Fitting a nanobody to a polyketide cyclase

How does a binder grip a surface where small, greasy side chains lie among charged ones? This mostly helical site on a polyketide cyclase from Streptomycetaceae poses that problem: alanines and valines offer shallow packing, while polar groups need partners if they are buried. All structures and binding effects here come from computation, not measurement.

The target: MVRYVEQVEISASPEAVWAVLTDVQGWRKWTASVELIRILPPAGGSAPSEPTRSFGVDSEAWVKQPKLPGARWRVTVFEPVSSFTWQSQVPGVRSVAAHLLYPHPRGAADPQGTQVTFELRQNGLLAPLAGLLLGRLARRYLAMEAAGLKAYCEAVAPSH

The starting nanobody: EVQLVESGGGLVQPGGSLRLSCAASGFDIEEYLMSWVRQAPGKGLEWVSYITSFSGNTNYADSVKGRFTISRDNSKNTLYLQMNSLRAEDTASYYCARPGPYYRYFDVWGQGTLVTVSS

Computed backbone of the complex, before any changes:
Amino acid sequence: MVRYVEQVEISASPEAVWAVLTDVQGWRKWTASVELIRILPPAGGSAPSEPTRSFGVDSEAWVKQPKLPGARWRVTVFEPVSSFTWQSQVPGVRSVAAHLLYPHPRGAADPQGTQVTFELRQNGLLAPLAGLLLGRLARRYLAMEAAGLKAYCEAVAPSH
Amino acid sequence: EVQLVESGGGLVQPGGSLRLSCAASGFDIEEYLMSWVRQAPGKGLEWVSYITSFSGNTNYADSVKGRFTISRDNSKNTLYLQMNSLRAEDTASYYCARPGPYYRYFDVWGQGTLVTVSS
């Protein structure tokens, strides 16, 4: 298993951070680590009378990042204002990206702040090779996501 | 050219309601997080509410939660703020704004519309 973690303290409420974070198609507006995210229609098609599903468990998205091939990610955990996790499978590597929110972060002077943890885990026979070849890029993109989310949330909905 | 134009302000008694509109031109409102920000006379800017791009997730300052509702109509390229149960402390100029990419607070905002809540 290869694991990357970034942690950031954001001076915005957990609800404000969650609203931005879960608008995944908007990520390209605040992080250069994403070129495009597009939420995909449900697999197997939907009956015309079924309501449009909101982004949540089993939602899928196409994610394209610079210098990487596009990949399909499926939401496996969606706990409002708390966490969401999605995963992607390519030959030899299963990637699981988790996003965890803690209201009232430890060590923060601002009681309305949010601590966000970004975790990427990669498993499978080729995960050590992916870590060797792409590990620096993965760390960089996670850092860009954390810093971008902080700057954007603090600009649009500051806790003060 | 990119523009935002607010309207719908006016004088209202405490407990009353107003609906503000923000007409956008030169860009698609659906592709951006859109904000309402206000400035009370002699005070600094106070964030009020936003609606995110695409999914349209909403968020509100604690001072307006339960009283104000942000919405948009993508077909009219227009942002709205429904303000109910208005209080004297809601008196301010209200601006709609498009935050800039990454670290910008605002890269486009309008001229504002004045809301006065007075008995």

Numbering is sequential along each chain, not by an antibody scheme. Swaps always name binder residues, in the CDR loops that form the binding surface. Each step modifies the baseline, the best design so far, and is discarded unless it improves on it.

Would Phe54→Tyr + Tyr103→Arg hurt binding? In CDR2, Phe54 rests on target Gln25 and Gly26; in CDR3, Tyr103 rests on target Ala151. No, they should help, and both enter the baseline. Arg103 has no steady contact, but Tyr54 keeps the packing and hydrogen-bonds to target Arg28. Its added hydroxyl is a plausible contributor.

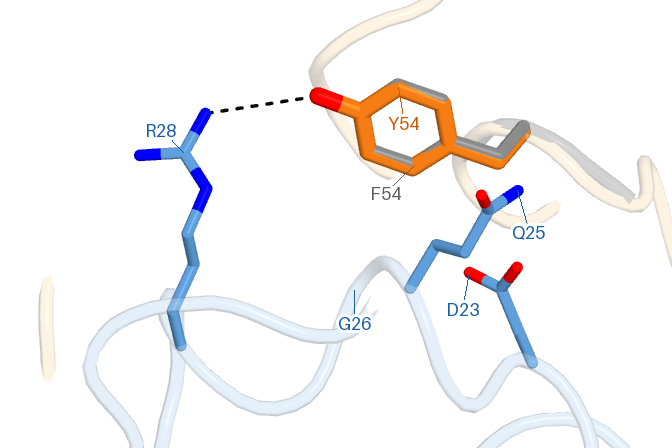
Phe54→Tyr near target Gln25, Gly26 and Arg28, with the old side chain gray, the new one orange and target residues blue. Only one of the repeated predictions is pictured each time, with dashes for its possible hydrogen bonds; the text goes by what most predictions agree on, which may be fewer bonds.

How does Tyr54→Phe + Ser55→Asn affect affinity? Tyr54 reaches target Arg28, and Ser55 bonds to target Asp23 through both backbone and side chain. Predicted affinity decreases. Asn55 gains a bond to the target's Thr22 backbone, but the side-chain bonds to Asp23 and Arg28 disappear, suggesting that one or both hydroxyls matter.

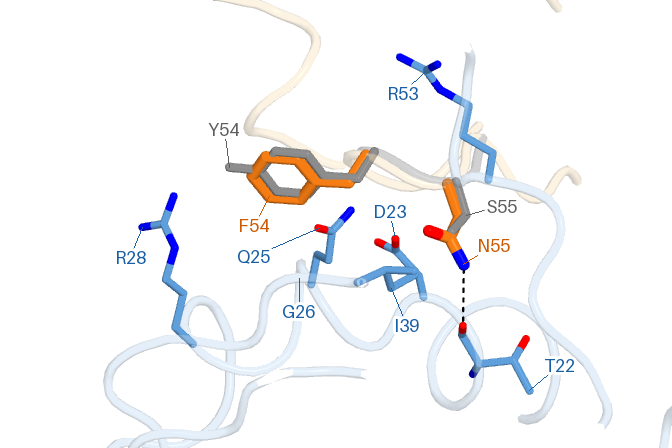
Tyr54→Phe + Ser55→Asn near target Thr22, Asp23 and Arg28.

What is expected of Leu33→Phe + Ser55→Thr? CDR1's Leu33 lies against target Tyr152 and Val156, and Ser55 holds target Asp23. They are expected to diminish binding sharply. No reliable bound arrangement emerges; both swaps add bulk, which may crowd the interface.

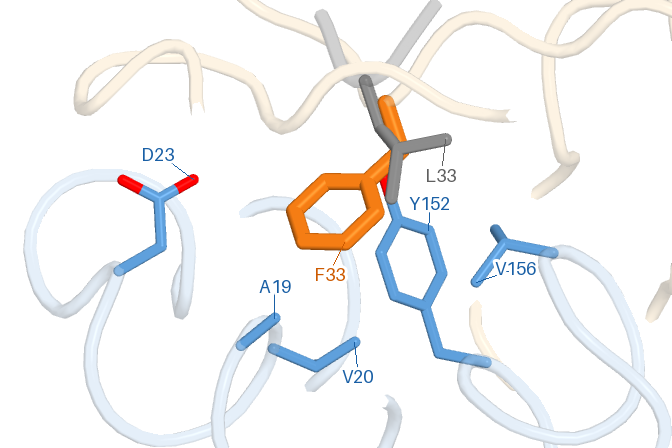
Leu33→Phe near target Val20, Tyr152 and Val156.

Is the binder improved by Tyr32→Leu + Tyr105→Val? CDR1's Tyr32 leans on target Lys29, while CDR3's Tyr105 grazes target Ala155. It appears not; predicted binding worsens greatly. Leu32 still meets Lys29 and Val105 has no lasting contact, changes too modest to explain the drop.

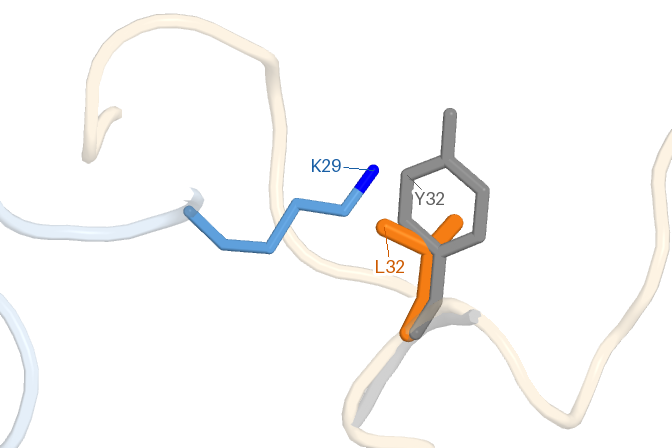
Tyr32→Leu beside target Lys29.

Would Leu33→Val + Thr52→Asp + Ser53→Asp weaken the grip? Leu33 covers target Tyr152 and Val156. In CDR2, Thr52 touches target Ala19 and Asp23, and Ser53 hydrogen-bonds to that aspartate. Yes, they are predicted to hurt badly, leaving no trustworthy complex. The new carboxylates probably repel Asp23, and valine shortens the hydrophobic reach.

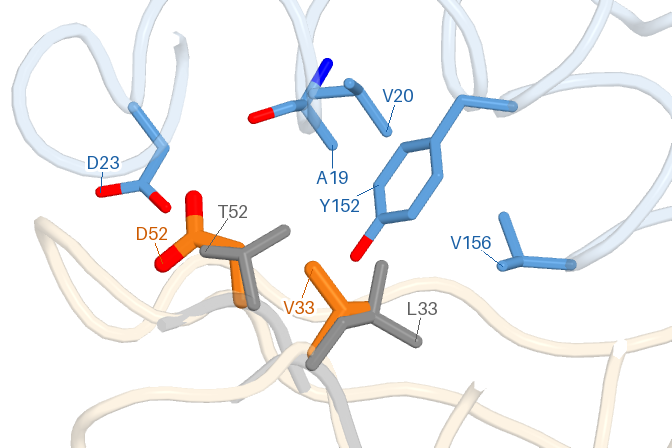
Thr52→Asp and Leu33→Val, laid onto the earlier design's pose, near target Asp23, Tyr152 and Val156.

What does Leu33→Ile + Ser53→Thr do to affinity? The original residues meet target Tyr152 and Val156, and target Asp23, respectively. Computed affinity falls steeply, and the placement becomes uncertain. Both swaps preserve chemistry but branch next to the backbone, so shape may be the trouble.

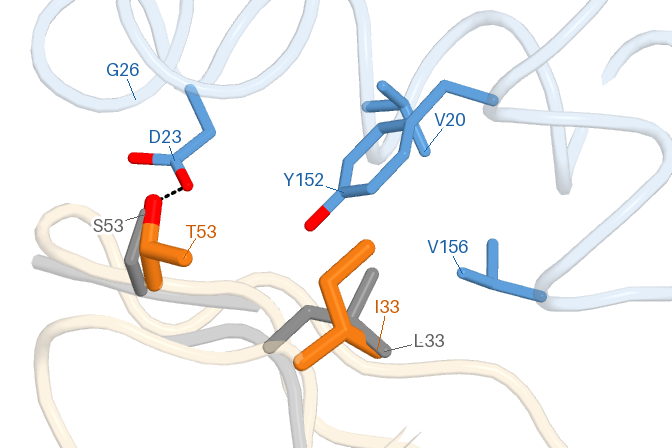
Leu33→Ile + Ser53→Thr near target Asp23, Tyr152 and Val156.

What should we expect from Tyr32→Lys + Pro101→Val? Tyr32 lies against target Lys29, which CDR3's Pro101 only brushes. Expect much weaker binding, with no dependable docking. Lysine beside lysine could be repulsive, and losing proline may loosen the loop.

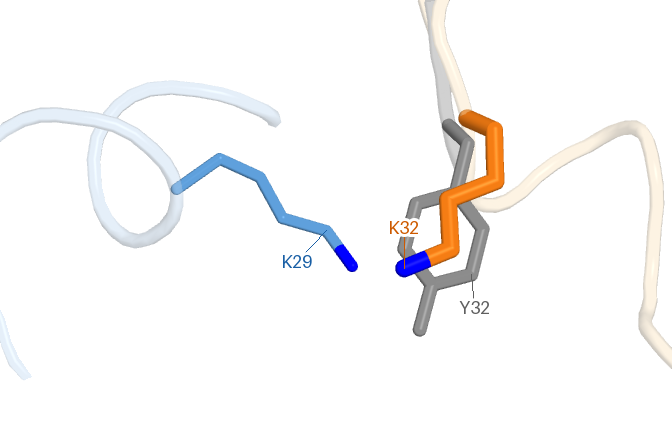
Tyr32→Lys beside target Lys29.

Does Asn57→Arg + Asn59→Ser improve the binder? In CDR2, Asn57 hydrogen-bonds to target Thr22 and the Ala19 backbone, while Asn59 touches target Ala16. Apparently not; modelled binding is far worse. Ser59 still touches Ala16 and Arg57 still bonds to Thr22, but the backbone bond goes, as does binder Tyr50's packing on Ala19. A short amide may suit this flat helix face better than a long arginine.

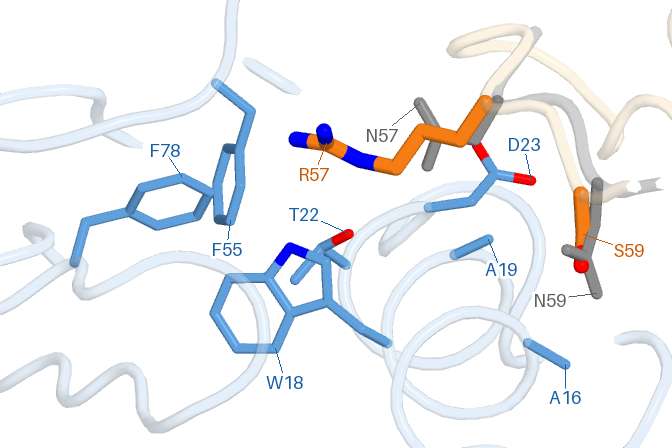
Asn57→Arg + Asn59→Ser near target Ala16, Ala19 and Thr22.

Would Pro99→Leu + Tyr102→Phe + Phe106→Tyr hurt binding? In CDR3, Pro99 contacts target Tyr152 and Val156, Tyr102 contacts target Trp30 and Thr31, and Phe106 skims target Ala155. No, they are predicted to help, and all join the baseline. Leu99 retains Tyr152. Phe102 spreads across target Lys29 through Ala32 and bonds backbone to backbone with Lys29, while Tyr106 packs on Val156 and bonds to its backbone. Binder Glu31 also gains a bond to Lys29. The loop seems better seated, though no single swap can claim the credit.

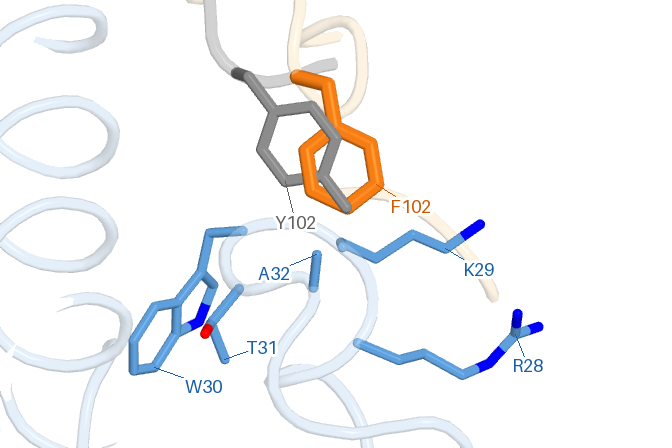
Tyr102→Phe near target Lys29, Trp30, Thr31 and Ala32.

How does affinity respond to Tyr54→Lys + Thr58→Asp? Tyr54 covers target Gln25 and Gly26, and CDR2's Thr58 hardly reaches target Ala19. Predicted affinity drops sharply, without a credible bound position. Lysine gives up the flat ring and brings positive charge near target Arg28, either of which could cost binding.

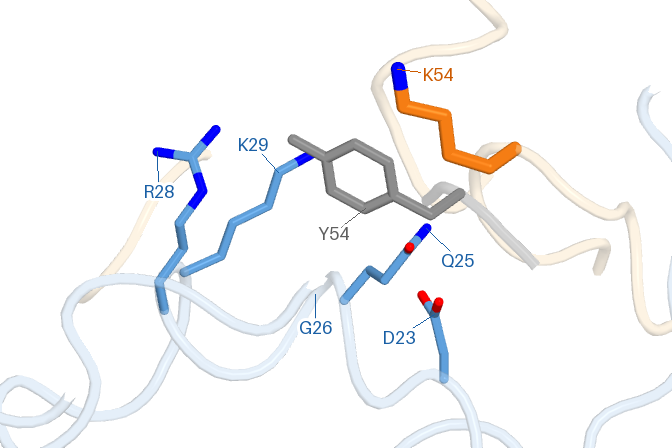
Tyr54→Lys near target Gln25, Gly26 and Arg28.

What is the expected effect of Arg104→Lys + Tyr105→Pro? CDR3's Arg104 contacts target Trp30 and Ala151, bonding to the Trp30 backbone, and Tyr105 grazes target Ala155. They are expected to enhance binding, and the baseline takes both. Lys104 only brushes Ala155, Pro105 has no steady partner, and binder Tyr32 regains its packing on target Lys29. These contacts hardly explain the gain; proline may steady the loop.

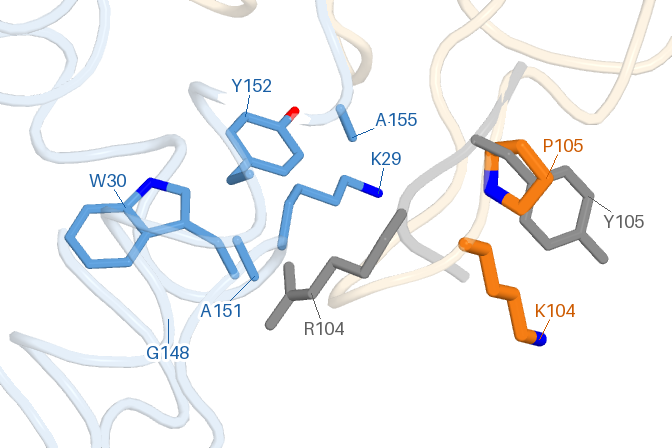
Arg104→Lys + Tyr105→Pro near target Trp30, Ala151 and Ala155.

Is the design better with Tyr50→His + Thr52→Ser + Tyr54→Asn? CDR2's Tyr50 bonds to the target's Ala16 backbone and covers Ala19 and Val156. Thr52 meets target Ala19, Val20 and Asp23, and Tyr54 spans target Gln25, Gly26 and Arg28. It appears not; predicted binding is much poorer, with no convincing complex. Each replacement is smaller, probably stripping away packing surface.

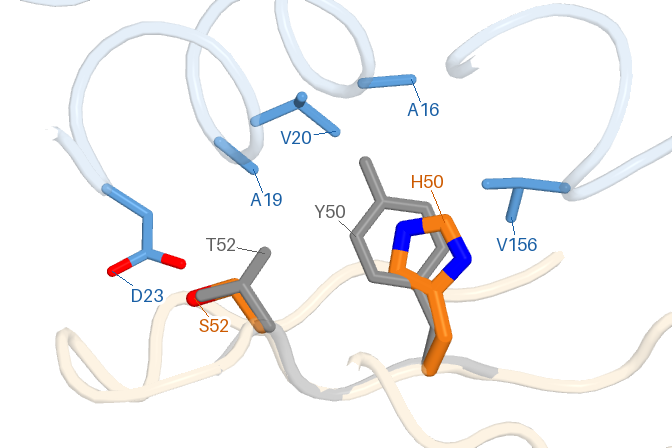
Tyr50→His and Thr52→Ser, laid onto the earlier design's pose, near target Ala16, Ala19 and Val20.

Would Asp28→Thr + Pro101→Tyr + Arg103→Tyr harm binding? CDR1's Asp28 has no regular partner, Pro101 rests on target Lys29, and Arg103 now touches target Ala151. Yes, they are predicted to hurt. Thr28 stays unengaged, Tyr103 keeps Ala151, and Tyr101 hydrogen-bonds to target Arg28 and Lys29, but binder Tyr32 loses Lys29. The new bonds may not repay that loss or the loss of proline's rigidity.

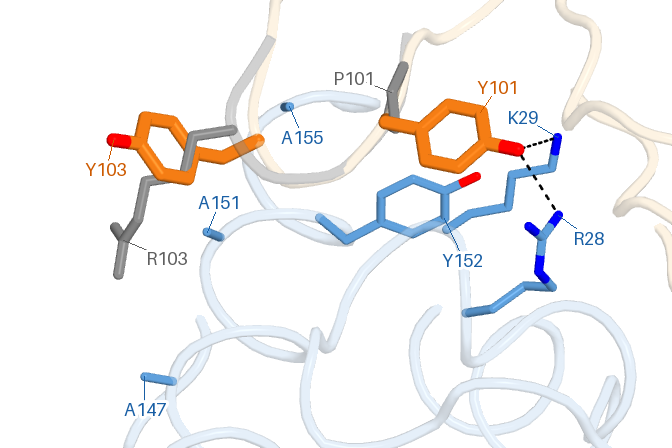
Pro101→Tyr + Arg103→Tyr near target Arg28, Lys29 and Ala151.

What happens to affinity with Tyr32→Phe + Tyr54→Asp + Phe102→Gly? On the target, Tyr32 meets Lys29, Tyr54 meets Gln25, Gly26 and Arg28, and Phe102 covers Trp30 through Ala32. Modelled affinity plunges, and the docking is unresolved. Removing two packing rings likely outweighs any attraction between the new aspartate and Arg28.

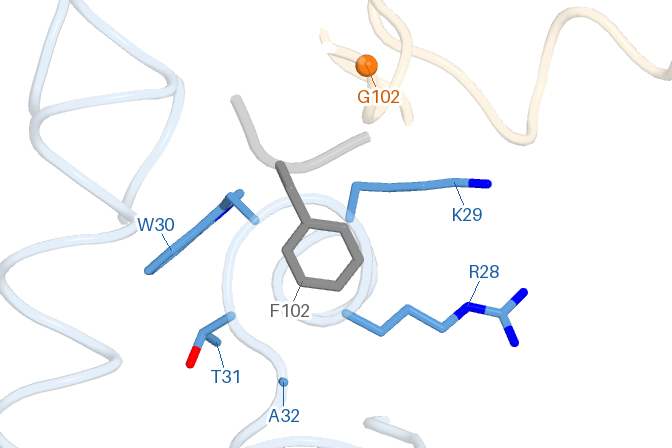
Phe102→Gly, laid onto the earlier design's pose, near target Trp30, Thr31 and Ala32.

What effect should Thr52→Arg + Tyr54→Arg have? Thr52 sits against target Ala19, Val20 and Asp23, and Tyr54 bonds to target Arg28. They should greatly diminish binding, and no reliable complex is predicted. Arginine could pair with Asp23 but is probably too large for position 52, while at 54 it would face a like charge.

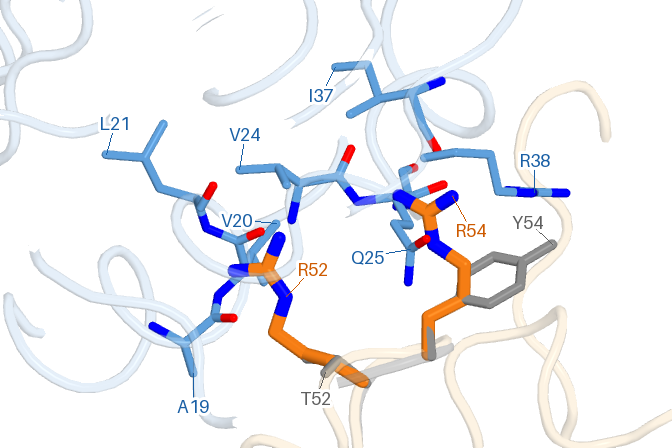
Thr52→Arg + Tyr54→Arg, laid onto the earlier design's pose, near target Ala19, Val20, Gln25 and Gly26.

Is the binder improved by Leu33→Phe + Phe102→Tyr + Arg103→Ala? On the target, Leu33 touches Tyr152 and Val156, Phe102 lies along Lys29 through Ala32, and Arg103 touches Ala151. It appears not; predicted binding worsens. Tyr102 keeps its contacts, Ala103 adds target Tyr152, and Phe33 adds target Val20. However, binder Thr52 loses Val20, Tyr50 loses target Ala19 and Leu99 loses target Ala155. Phenylalanine can evidently be accommodated at 33, but perhaps by displacing its neighbours.

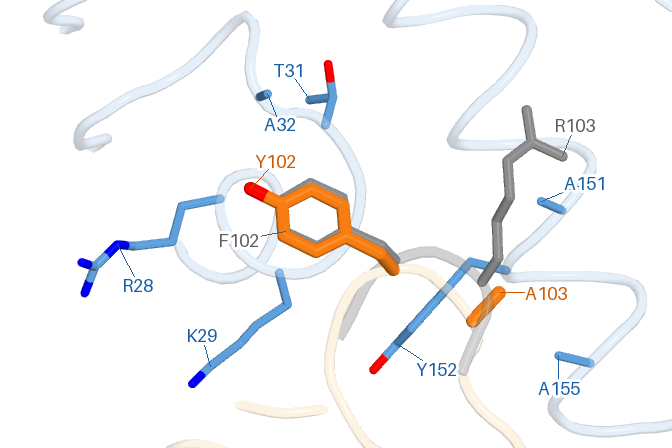
Phe102→Tyr + Arg103→Ala near target Lys29, Thr31, Ala151 and Tyr152.

The best design carries Phe54→Tyr + Pro99→Leu + Tyr102→Phe + Tyr103→Arg + Arg104→Lys + Tyr105→Pro + Phe106→Tyr. It is predicted to bind far better than the start, with a confidently modelled interface.

Its sequence: EVQLVESGGGLVQPGGSLRLSCAASGFDIEEYLMSWVRQAPGKGLEWVSYITSYSGNTNYADSVKGRFTISRDNSKNTLYLQMNSLRAEDTASYYCARLGPFRKPYDVWGQGTLVTVSS

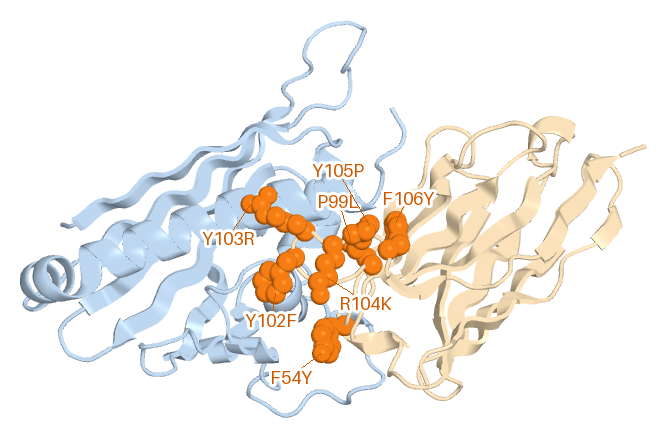
The whole final complex, with the target pale blue, the binder pale orange and side chains that differ from the start as orange spheres.

Because the swaps came in groups, preferences at single positions remain inferences. The predictions favor compact hydroxyl residues around target Asp23, namely binder Thr52, Ser53 and Ser55, with Tyr50 and Asn57 bonding to the adjoining helix backbone. They favor tyrosine at binder position 54, where a ring can cover target Gln25 and Gly26 while its hydroxyl reaches Arg28.

For the target's hydrophobic patch of Tyr152, Ala155 and Val156, they favor binder Leu33, Leu99 and Tyr106. Along target Lys29 through Ala32, they favor binder Tyr32, Pro101 and an aromatic ring at 102. They disfavor acids or extra bulk beside target Asp23, lysine or arginine at binder position 54, reshaping Leu33, and shrinking the rings that cover this shallow surface.